Target, a toxin: MNYFLHFLCYSNKKHYICNIKREASMKYSELHRKLRKAGCYPTNRVIAGHPEWYSPLTGKYFPTSHHEKQEVASGTLRKIYRDAGL

Starting binder, a nanobody (VHH): QVQLQESGGGLVQAGGSLRLSCAASGITGRVLAMAWYRQTPGKQRERIAIIVINGRTNYVDSVKGRFTISRDDAKNTMYLQMNSLIPEDTAVYYCNLLIMSGGIPSHFWGRGTQVTVSS

In silico complex, binder last:
């Protein structure tokens, strides 16, 4: 789940508005749900010790993780999005 | 046994339209995507349009805005509406079904239907 955060920065007795855009960290459970929604599907194979997924859109296979509660590192998430065609 | 049958091909004048149909039967497993490919003599078969099971579509640039893939899930049939045809669209068109069975994705192909666009 991605959040765009507006938050208020507080300093002493003054209030400042700080606009920070950041994507909330994503767990593999959410990533897998997004991948299925995009038409990707897990194969029964393993890439470098990780479960293999396939994207019909790109024709590419890519690894994810069985550790559904772990957060996806930002670089890994970007690569998976590219390989999945998101 | 998965079988795919294309229909709707033929001879058409440049600027004309055709609608291809692909009827599927014998599906065993989970359908991940349906696609149209085409092949001209001496070249490799290329995917020109795909629709994934959730309805998301993608097209190669040469057909964007002119071709539309769609499906009727109740009839296990997919379609390719081809408008503004040009002679370069002349090819054998194949429907393709991507099925996941036992964790293995496999492509299934129709026999193809000839489309010939004359100028």
């Amino acid at each position: 789940m991605n959040y765009f955060l507006h938050f208020l920065c507080y300093s002493n007795k003054k209030h400042y508005i700080c606009n920070i855009k950041r994507e909330a960290s994503m767990k593999y459970s959410e990533l897998h749900r997004k991948l299925r929604k995009a038409g990707c599907y897990p194969t029964n194979r393993v890439i470098a010790g990780h479960p293999e997924w396939y994207s019909p859109l790109t024709g590419k296979y890519f690894p994810t993780s069985h550790h559904e509660k772990q957060e996806v590192a930002s670089g890994t998430l970007r690569k998976i999005y590219r390989d999945a065609g998101l | 046994q998965v079988q795919l049958q294309e229909s709707g091909g033929g001879l058409v004048q440049a600027g004309g339209s055709l609608r291809l149909s692909c009827a599927a039967s014998g599906i065993t497993g989970r359908v991940l995507a349906m696609a149209w490919y085409r092949q001209t003599p001496g070249k490799q078969r290329e995917r020109i349009a795909i629709i994934v099971i959730n309805g998301r579509t993608n097209y190669v640039d040469s057909v964007k805005g002119r071709f539309t893939i769609s499906r009727d899930d109740a009839k296990n049939t997919m379609y390719l509406q081809m408008n503004s045809l040009i002679p370069e669209d002349t090819a054998v068109y194949y429907c393709n079904l991507l099925i996941m069975s036992g964790g293995i994705p496999s492509h299934f192909w129709g026999r193809g239907t000839q489309v010939t666009v004359s100028s």

The site takes in the end of a toxin helix (Arg36 to Ala38), the stretch after it with Gly39 and Tyr41, a loop carrying Pro56 and Leu57, and the C-terminal Gly85 and Leu86. Residues are numbered sequentially along each chain, not by an antibody scheme.

At the start, the nanobody's Arg30 and Leu32 (CDR1) lie against toxin Tyr41. Its Ile50, Val52 and Arg56 (CDR2) gather around toxin Leu57, while framework Arg47 hydrogen-bonds to the backbone of toxin Pro56 and Leu57. CDR3 covers the toxin's Thr43, Asn44, Tyr54, Pro56 and Tyr61.

Nothing here is measured: every structure and outcome comes from computational prediction. Each candidate carries mutations in the nanobody and is compared with the template, meaning the best design up to that point.

## Candidate 1: A33E

After A33E, predicted affinity for the toxin is far lower. Ala33 in CDR1 just grazes toxin Pro56, and with glutamate there the complex cannot be placed reliably. A plausible reason is that a longer, charged side chain is forced against a nonpolar ring that cannot compensate for its lost water.

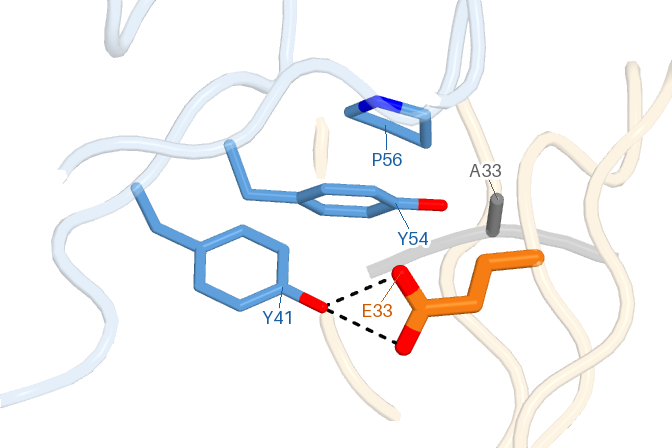
A33E near toxin Tyr41, Tyr54 and Pro56, with the old side chain gray, the new one orange and toxin residues blue. These views use one predicted model apiece and draw its polar contacts as dashes; the text counts only contacts that most of the models share.

## Candidate 2: R30K

The model gives R30K essentially unaltered binding. Lysine rests against toxin Tyr41 as arginine does, so either long, basic side chain seems to serve in this pose. Small contact changes elsewhere make no net difference, and the template keeps Arg30.

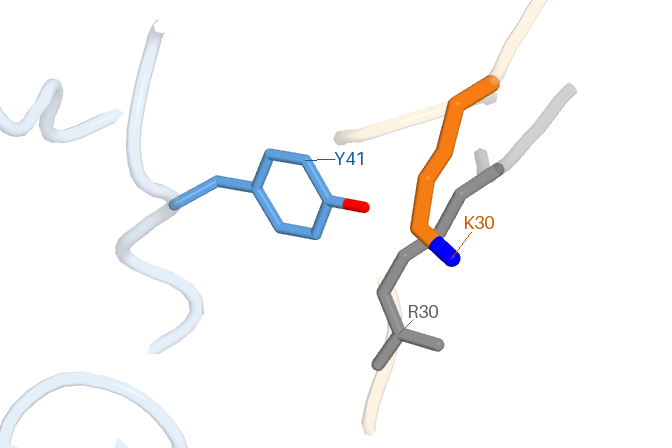
R30K with toxin Tyr41.

## Candidate 3: I104V

Next to the template, the I104V variant is predicted to bind about equally well. Ile104 in CDR3 only brushes toxin Asn44, and valine only brushes toxin Arg45. Removing one carbon from so peripheral a residue apparently matters little, and the mutation is not kept.

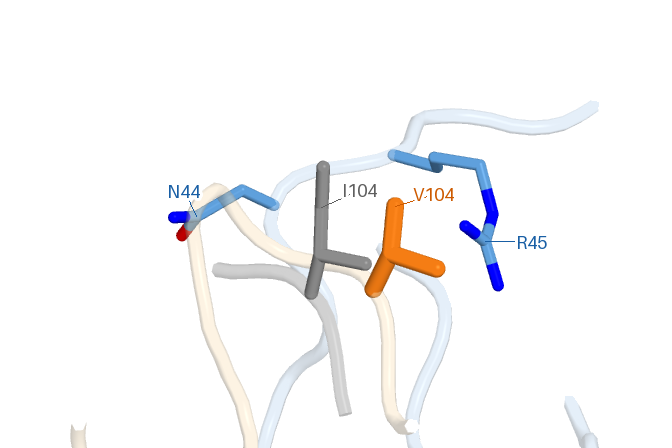
I104V with toxin Asn44 and Arg45.

## Candidate 4: V52T

With V52T included, the nanobody is expected to outbind the template. Threonine has nearly the shape of valine and keeps its contacts with toxin Gly39 and Leu57. Its hydroxyl may suit a spot bordered by exposed backbone, though no hydrogen bond from it appears.

Elsewhere, nanobody Leu32 reaches toxin Tyr54 and nanobody Arg56 reaches toxin Ala38, while CDR3 trades its backbone bonds with toxin Asn44 for bonding to Arg45. This candidate becomes the template.

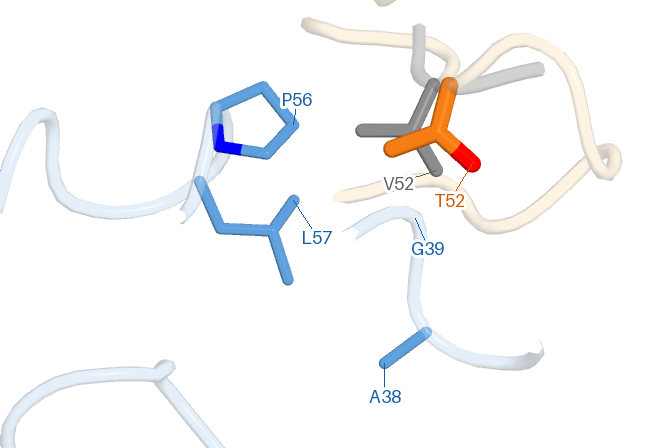
V52T among toxin Ala38, Gly39, Pro56 and Leu57.

## Candidate 5: N54D

N54D comes out of the prediction as affinity-enhancing. Asn54 in CDR2 hydrogen-bonds to the backbone of toxin Arg36, whereas aspartate sits against toxin Ala38, and the pose shifts. Nanobody Leu32 now meets toxin Gly39, Arg56 meets toxin Leu86, and Asn58 bonds to the backbone of toxin Leu57. Some contacts go, including nanobody Arg30 against toxin Tyr41.

Aspartate cannot donate a hydrogen bond to a backbone carbonyl, which may release the loop into a better fit. Its charge could also suit the toxin's basic Arg36 and Lys37, although no salt bridge is seen. The template now carries V52T/N54D.

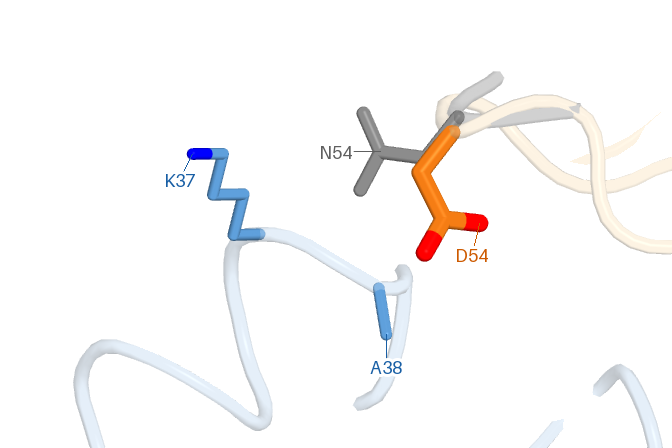
N54D by toxin Lys37 and Ala38, with the old binder laid onto the new pose.

## Candidate 6: L98S

After L98S, computed affinity is lower. Leu98 in CDR3 lies against toxin Pro56, while serine hardly reaches it or toxin Tyr54. The pose moves, and nanobody Ile50 loses toxin Pro56 too. New CDR1 contacts do not make up for this, which suggests that the proline needs a sizeable nonpolar partner here.

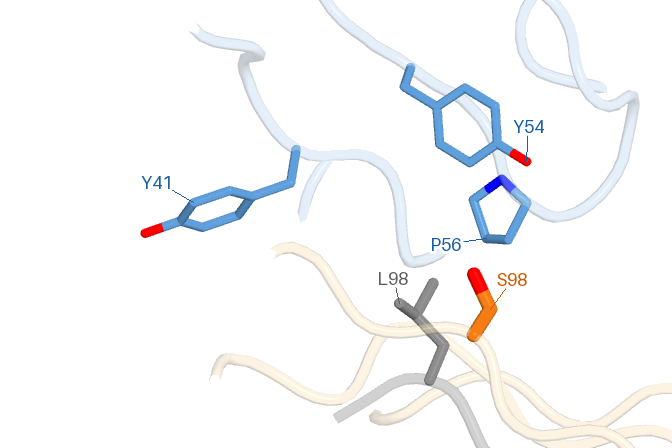
L98S with toxin Tyr41, Tyr54 and Pro56.

## Candidate 7: I53R

For I53R, the model reports badly impaired binding. Ile53 in CDR2 covers toxin Ala38, but arginine lies against toxin Lys37 instead. Nanobody Asp54 gains a backbone hydrogen bond with that lysine, to no avail. The likely cost is swapping a nonpolar contact for a positive charge beside an already basic helix end.

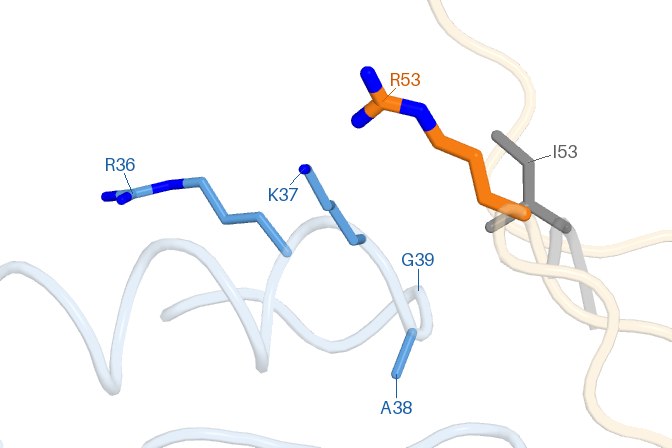
I53R beside toxin Arg36, Lys37, Ala38 and Gly39.

## Candidate 8: T57V/M100F

Compared with the template, T57V/M100F binds worse in the prediction. Nanobody position 57 only skims toxin Leu57, as threonine or valine. Met100 in CDR3 rests on toxin Tyr41, whereas phenylalanine finds no lasting contact. Losing the flexible methionine's fit is a tempting explanation, but neither mutation is tested alone.

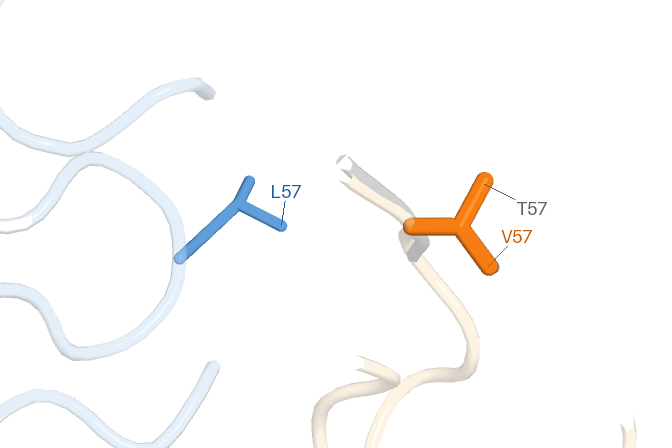
T57V with toxin Leu57.

## Candidate 9: R30W/R56M

With R30W/R56M in place, the nanobody is expected to fall far short of the template. Arg30 makes only glancing contact with toxin Arg36, while Arg56 lies across toxin Leu57 and Leu86. The double mutant has no dependable binding pose. Either the bulky tryptophan or the loss of Arg56's reach and charge could be responsible.

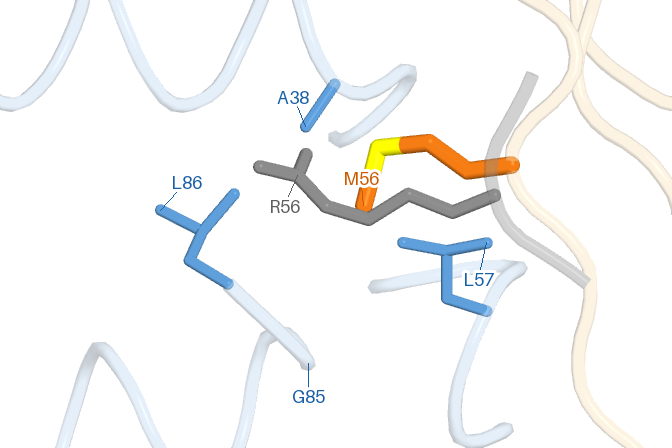
R56M near toxin Ala38, Leu57, Gly85 and Leu86.

## Candidate 10: L32V

L32V is predicted to be strongly affinity-reducing. Leu32 spans toxin Gly39 and Tyr41, and valine keeps only the glycine. Both side chains are hydrophobic, so shape is the likely issue: valine is shorter and branches too near the backbone to reach the aromatic ring.

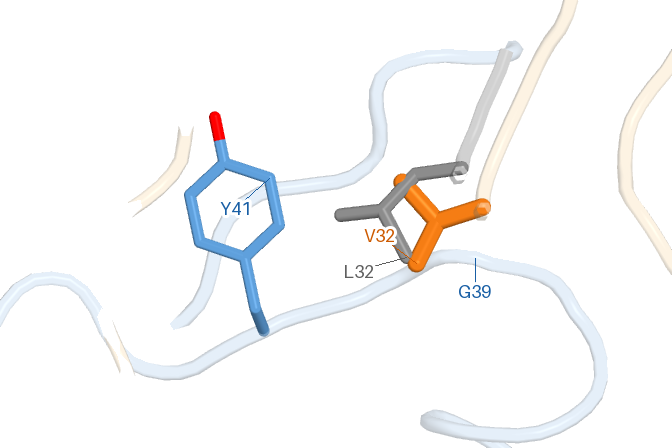
L32V with toxin Gly39 and Tyr41.

## Candidate 11: T52F

After T52F, modelled affinity is much lower. Thr52 tucks against toxin Leu57, and with phenylalanine the model cannot settle on a complex. Since valine and threonine both fit, the space is probably too tight for a ring.

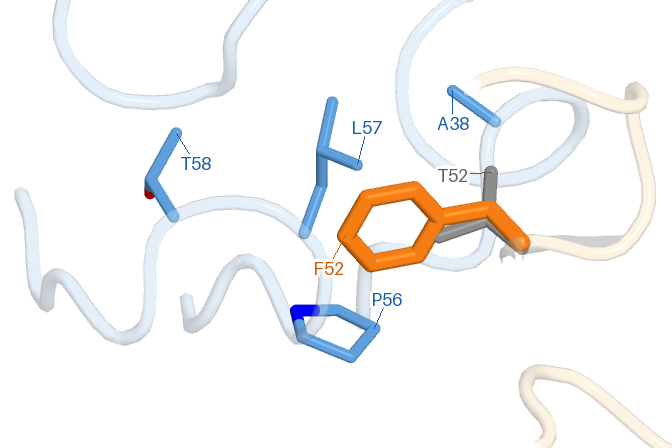
T52F laid onto the earlier pose, with toxin Ala38, Pro56, Leu57 and Thr58.

## Candidate 12: D54S

The model returns weaker binding for D54S. Serine gives up aspartate's contact with toxin Ala38, lying against Lys37 and hydrogen-bonding to its backbone. The pose shifts, undoing the gains that nanobody Leu32, Arg56 and Asn58 made with N54D.

Asparagine and serine both bond to the helix backbone, and both trail aspartate. An extra hydrogen bond evidently need not help if it comes with a poorer overall fit.

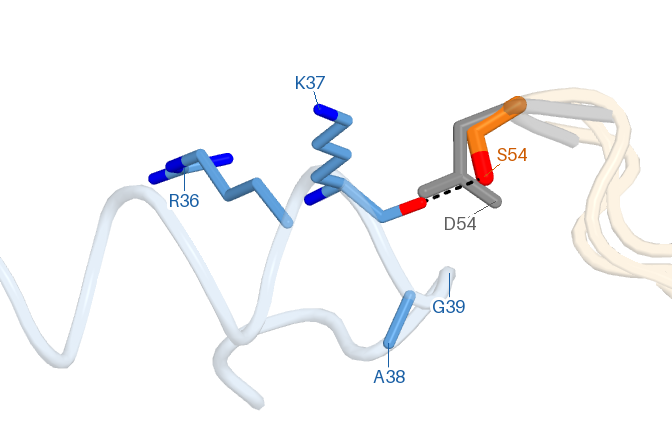
D54S by toxin Arg36 to Gly39, with the old binder laid onto the new pose.

## Candidate 13: A33Y

Set against the template, the A33Y variant is predicted to bind worse. Ala33 by now sits against toxin Pro56, and tyrosine does too. However, nanobody Arg47, Ile50 and Asn58 each lose a contact with toxin Leu57, while Thr52 and Ile53 gain contacts on the helix. The ring may wedge the nanobody away from Leu57. Together with A33E, this suggests that position 33 has little spare room.

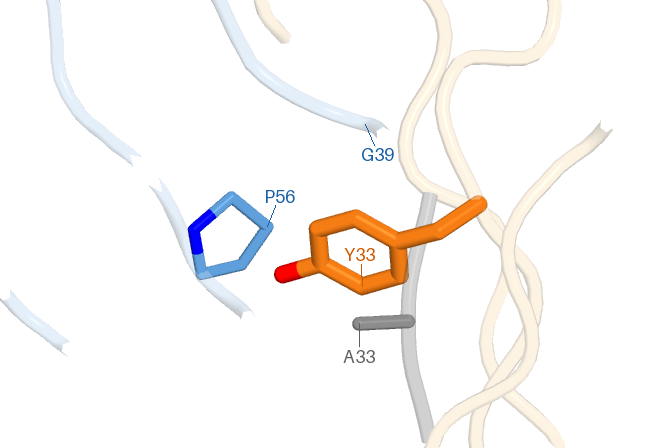
A33Y with toxin Gly39 and Pro56.

## Candidate 14: R30K/L32T

Carrying R30K/L32T, the nanobody is expected to underperform the template by a wide margin. Lysine loses Arg30's faint contact with toxin Arg36. Threonine loses Leu32's hold on toxin Tyr41 and scarcely meets Gly39. Given the valine result, the short side chain at 32 is the likelier cause, although R30K was neutral only in an earlier pose.

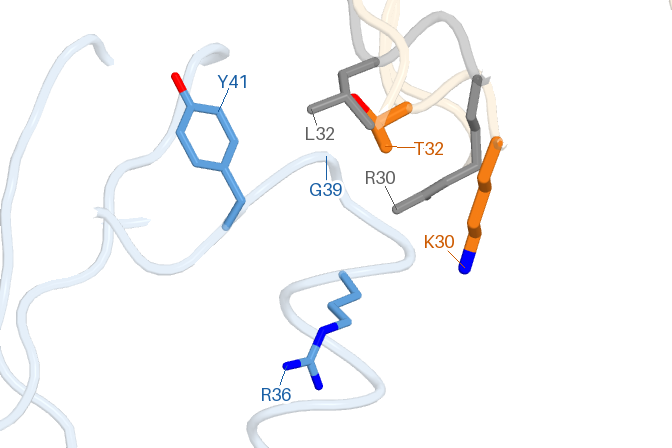
R30K/L32T near toxin Arg36, Gly39 and Tyr41.

## Candidate 15: T52H

The prediction marks T52H as sharply affinity-reducing. Threonine's contact with toxin Leu57 gives way to a complex that cannot be modelled with any certainty. A polar ring fares no better than phenylalanine, again pointing to size as the limit.

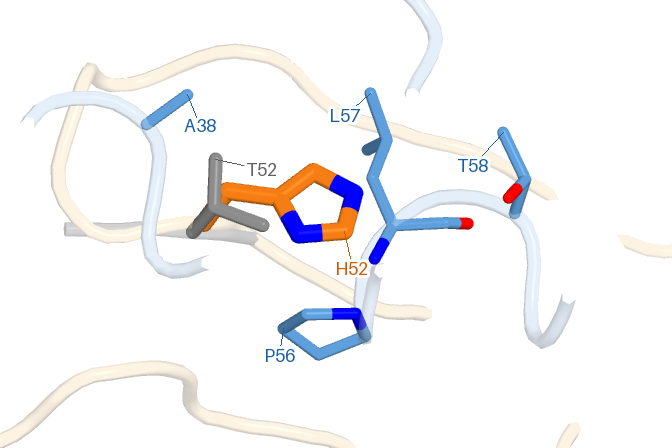
T52H laid onto the earlier pose, with toxin Ala38, Pro56, Leu57 and Thr58.

## Candidate 16: L32I/T57S

After L32I/T57S, predicted affinity is lower. Isoleucine keeps Leu32's contact with toxin Tyr41 but loses Gly39, while serine, like threonine, just brushes toxin Leu57. Of the residues tried at 32, only leucine bridges both partners in this template. That may explain the drop, though T57S could contribute.

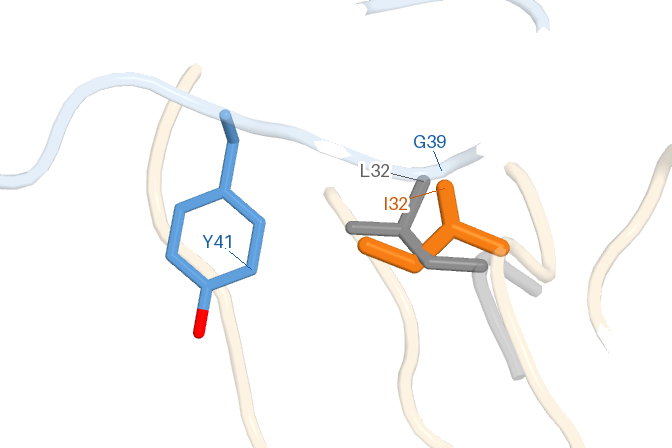
L32I with toxin Gly39 and Tyr41.

## Candidate 17: S101R/H107E

The model shows improved binding for S101R/H107E. Neither CDR3 position holds a steady contact with the toxin, before or after, so the contacts do not explain the gain. An effect on loop conformation or longer-range electrostatics is possible, and the two mutations cannot be separated. Both join the template.

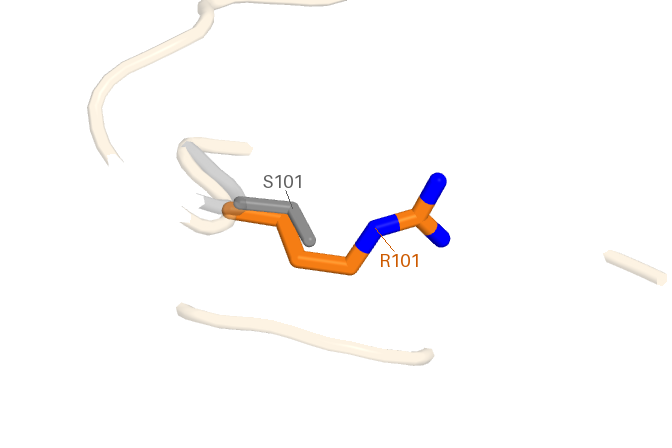
S101R, with no toxin residue close enough to be drawn.

## Candidate 18: R56F

Relative to the template, the R56F variant is computed to bind far worse. Phenylalanine keeps Arg56's contact with toxin Leu86 but trades Leu57 for Ala38, and the pose shifts. Nanobody Leu32 leaves toxin Gly39, and Ile50 leaves toxin Pro56. Nanobody Arg30 loses the backbone hydrogen bond it has in the template to toxin Arg36, and ends up near that residue's like charge. A rigid ring seems unable to replace arginine's long, flexible span.

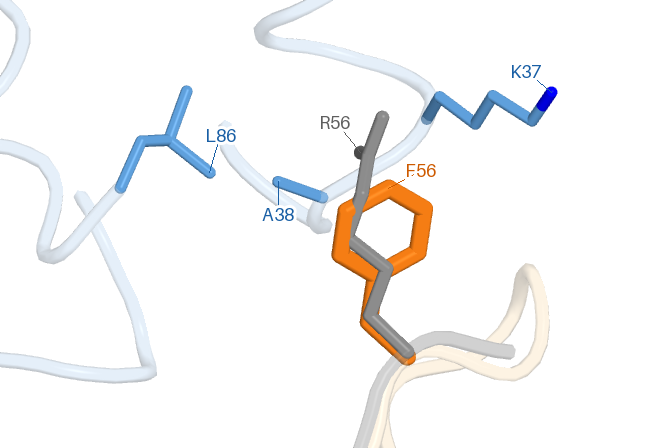
R56F by toxin Lys37, Ala38 and Leu86, with the old binder laid onto the new pose.

## Candidate 19: I50R/D54N

With I50R/D54N included, the nanobody is expected to trail the template badly. Ile50 normally covers toxin Pro56 and Leu57, and Asp54 touches toxin Ala38, but this variant yields no trustworthy pose. Reverting to asparagine presumably gives up the earlier gain. Since designs with Asn54 do dock, burying arginine against the nonpolar loop is the stronger suspect, though it is not tested alone.

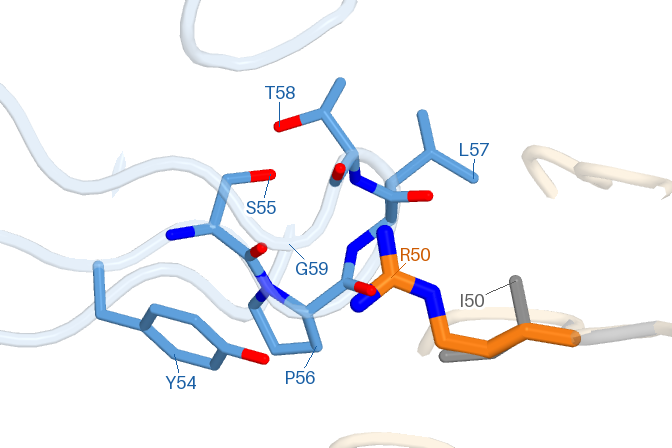
I50R laid onto the earlier pose, with toxin Tyr54 through Gly59.

## The best design and what the toxin favors

The best design is candidate 17, which carries V52T/N54D/S101R/H107E. Its interface is modelled with confidence, and its predicted binding is far better than that of the starting nanobody.

Final sequence: QVQLQESGGGLVQAGGSLRLSCAASGITGRVLAMAWYRQTPGKQRERIAIITIDGRTNYVDSVKGRFTISRDDAKNTMYLQMNSLIPEDTAVYYCNLLIMRGGIPSEFWGRGTQVTVSS

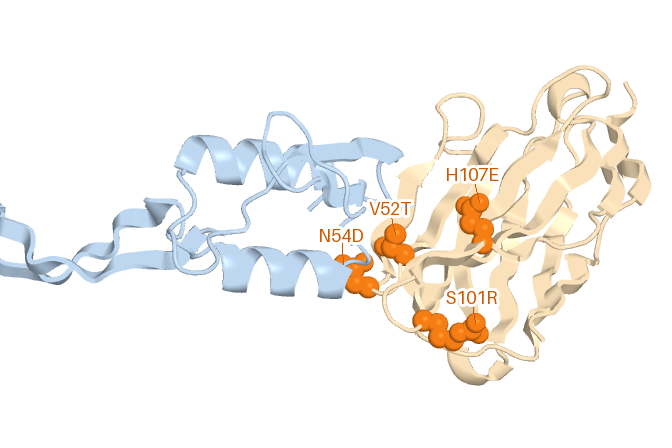
The final complex, with the toxin pale blue, the nanobody pale orange and side chains that differ from the start as orange spheres.

The predictions favor a close, largely nonpolar fit around the toxin's Pro56 and Leu57. On the nanobody, Ile50 covers both, Leu98 meets the proline, and a small threonine at 52 meets the leucine. Arg47 and Asn58 add hydrogen bonds to that loop's backbone, and the long Arg56 links toxin Leu57 to Leu86.

At toxin Gly39 and Tyr41, the preferred partner is leucine at nanobody position 32, with Met100 and Pro105 also against the tyrosine. At the toxin's basic helix end, the predictions favor nonpolar Ile53 and acidic Asp54 next to Ala38, with Arg30 bonding to the backbone of toxin Arg36. Nanobody Arg101 and Glu107 are favored as a pair, for reasons the contacts leave open.

The changes to avoid in the nanobody, by these predictions, are rings at 52 or 56, larger side chains at 33, shorter ones at 32 or 98, neutral hydrogen-bond donors at 54, and arginine at 53 or, probably, 50.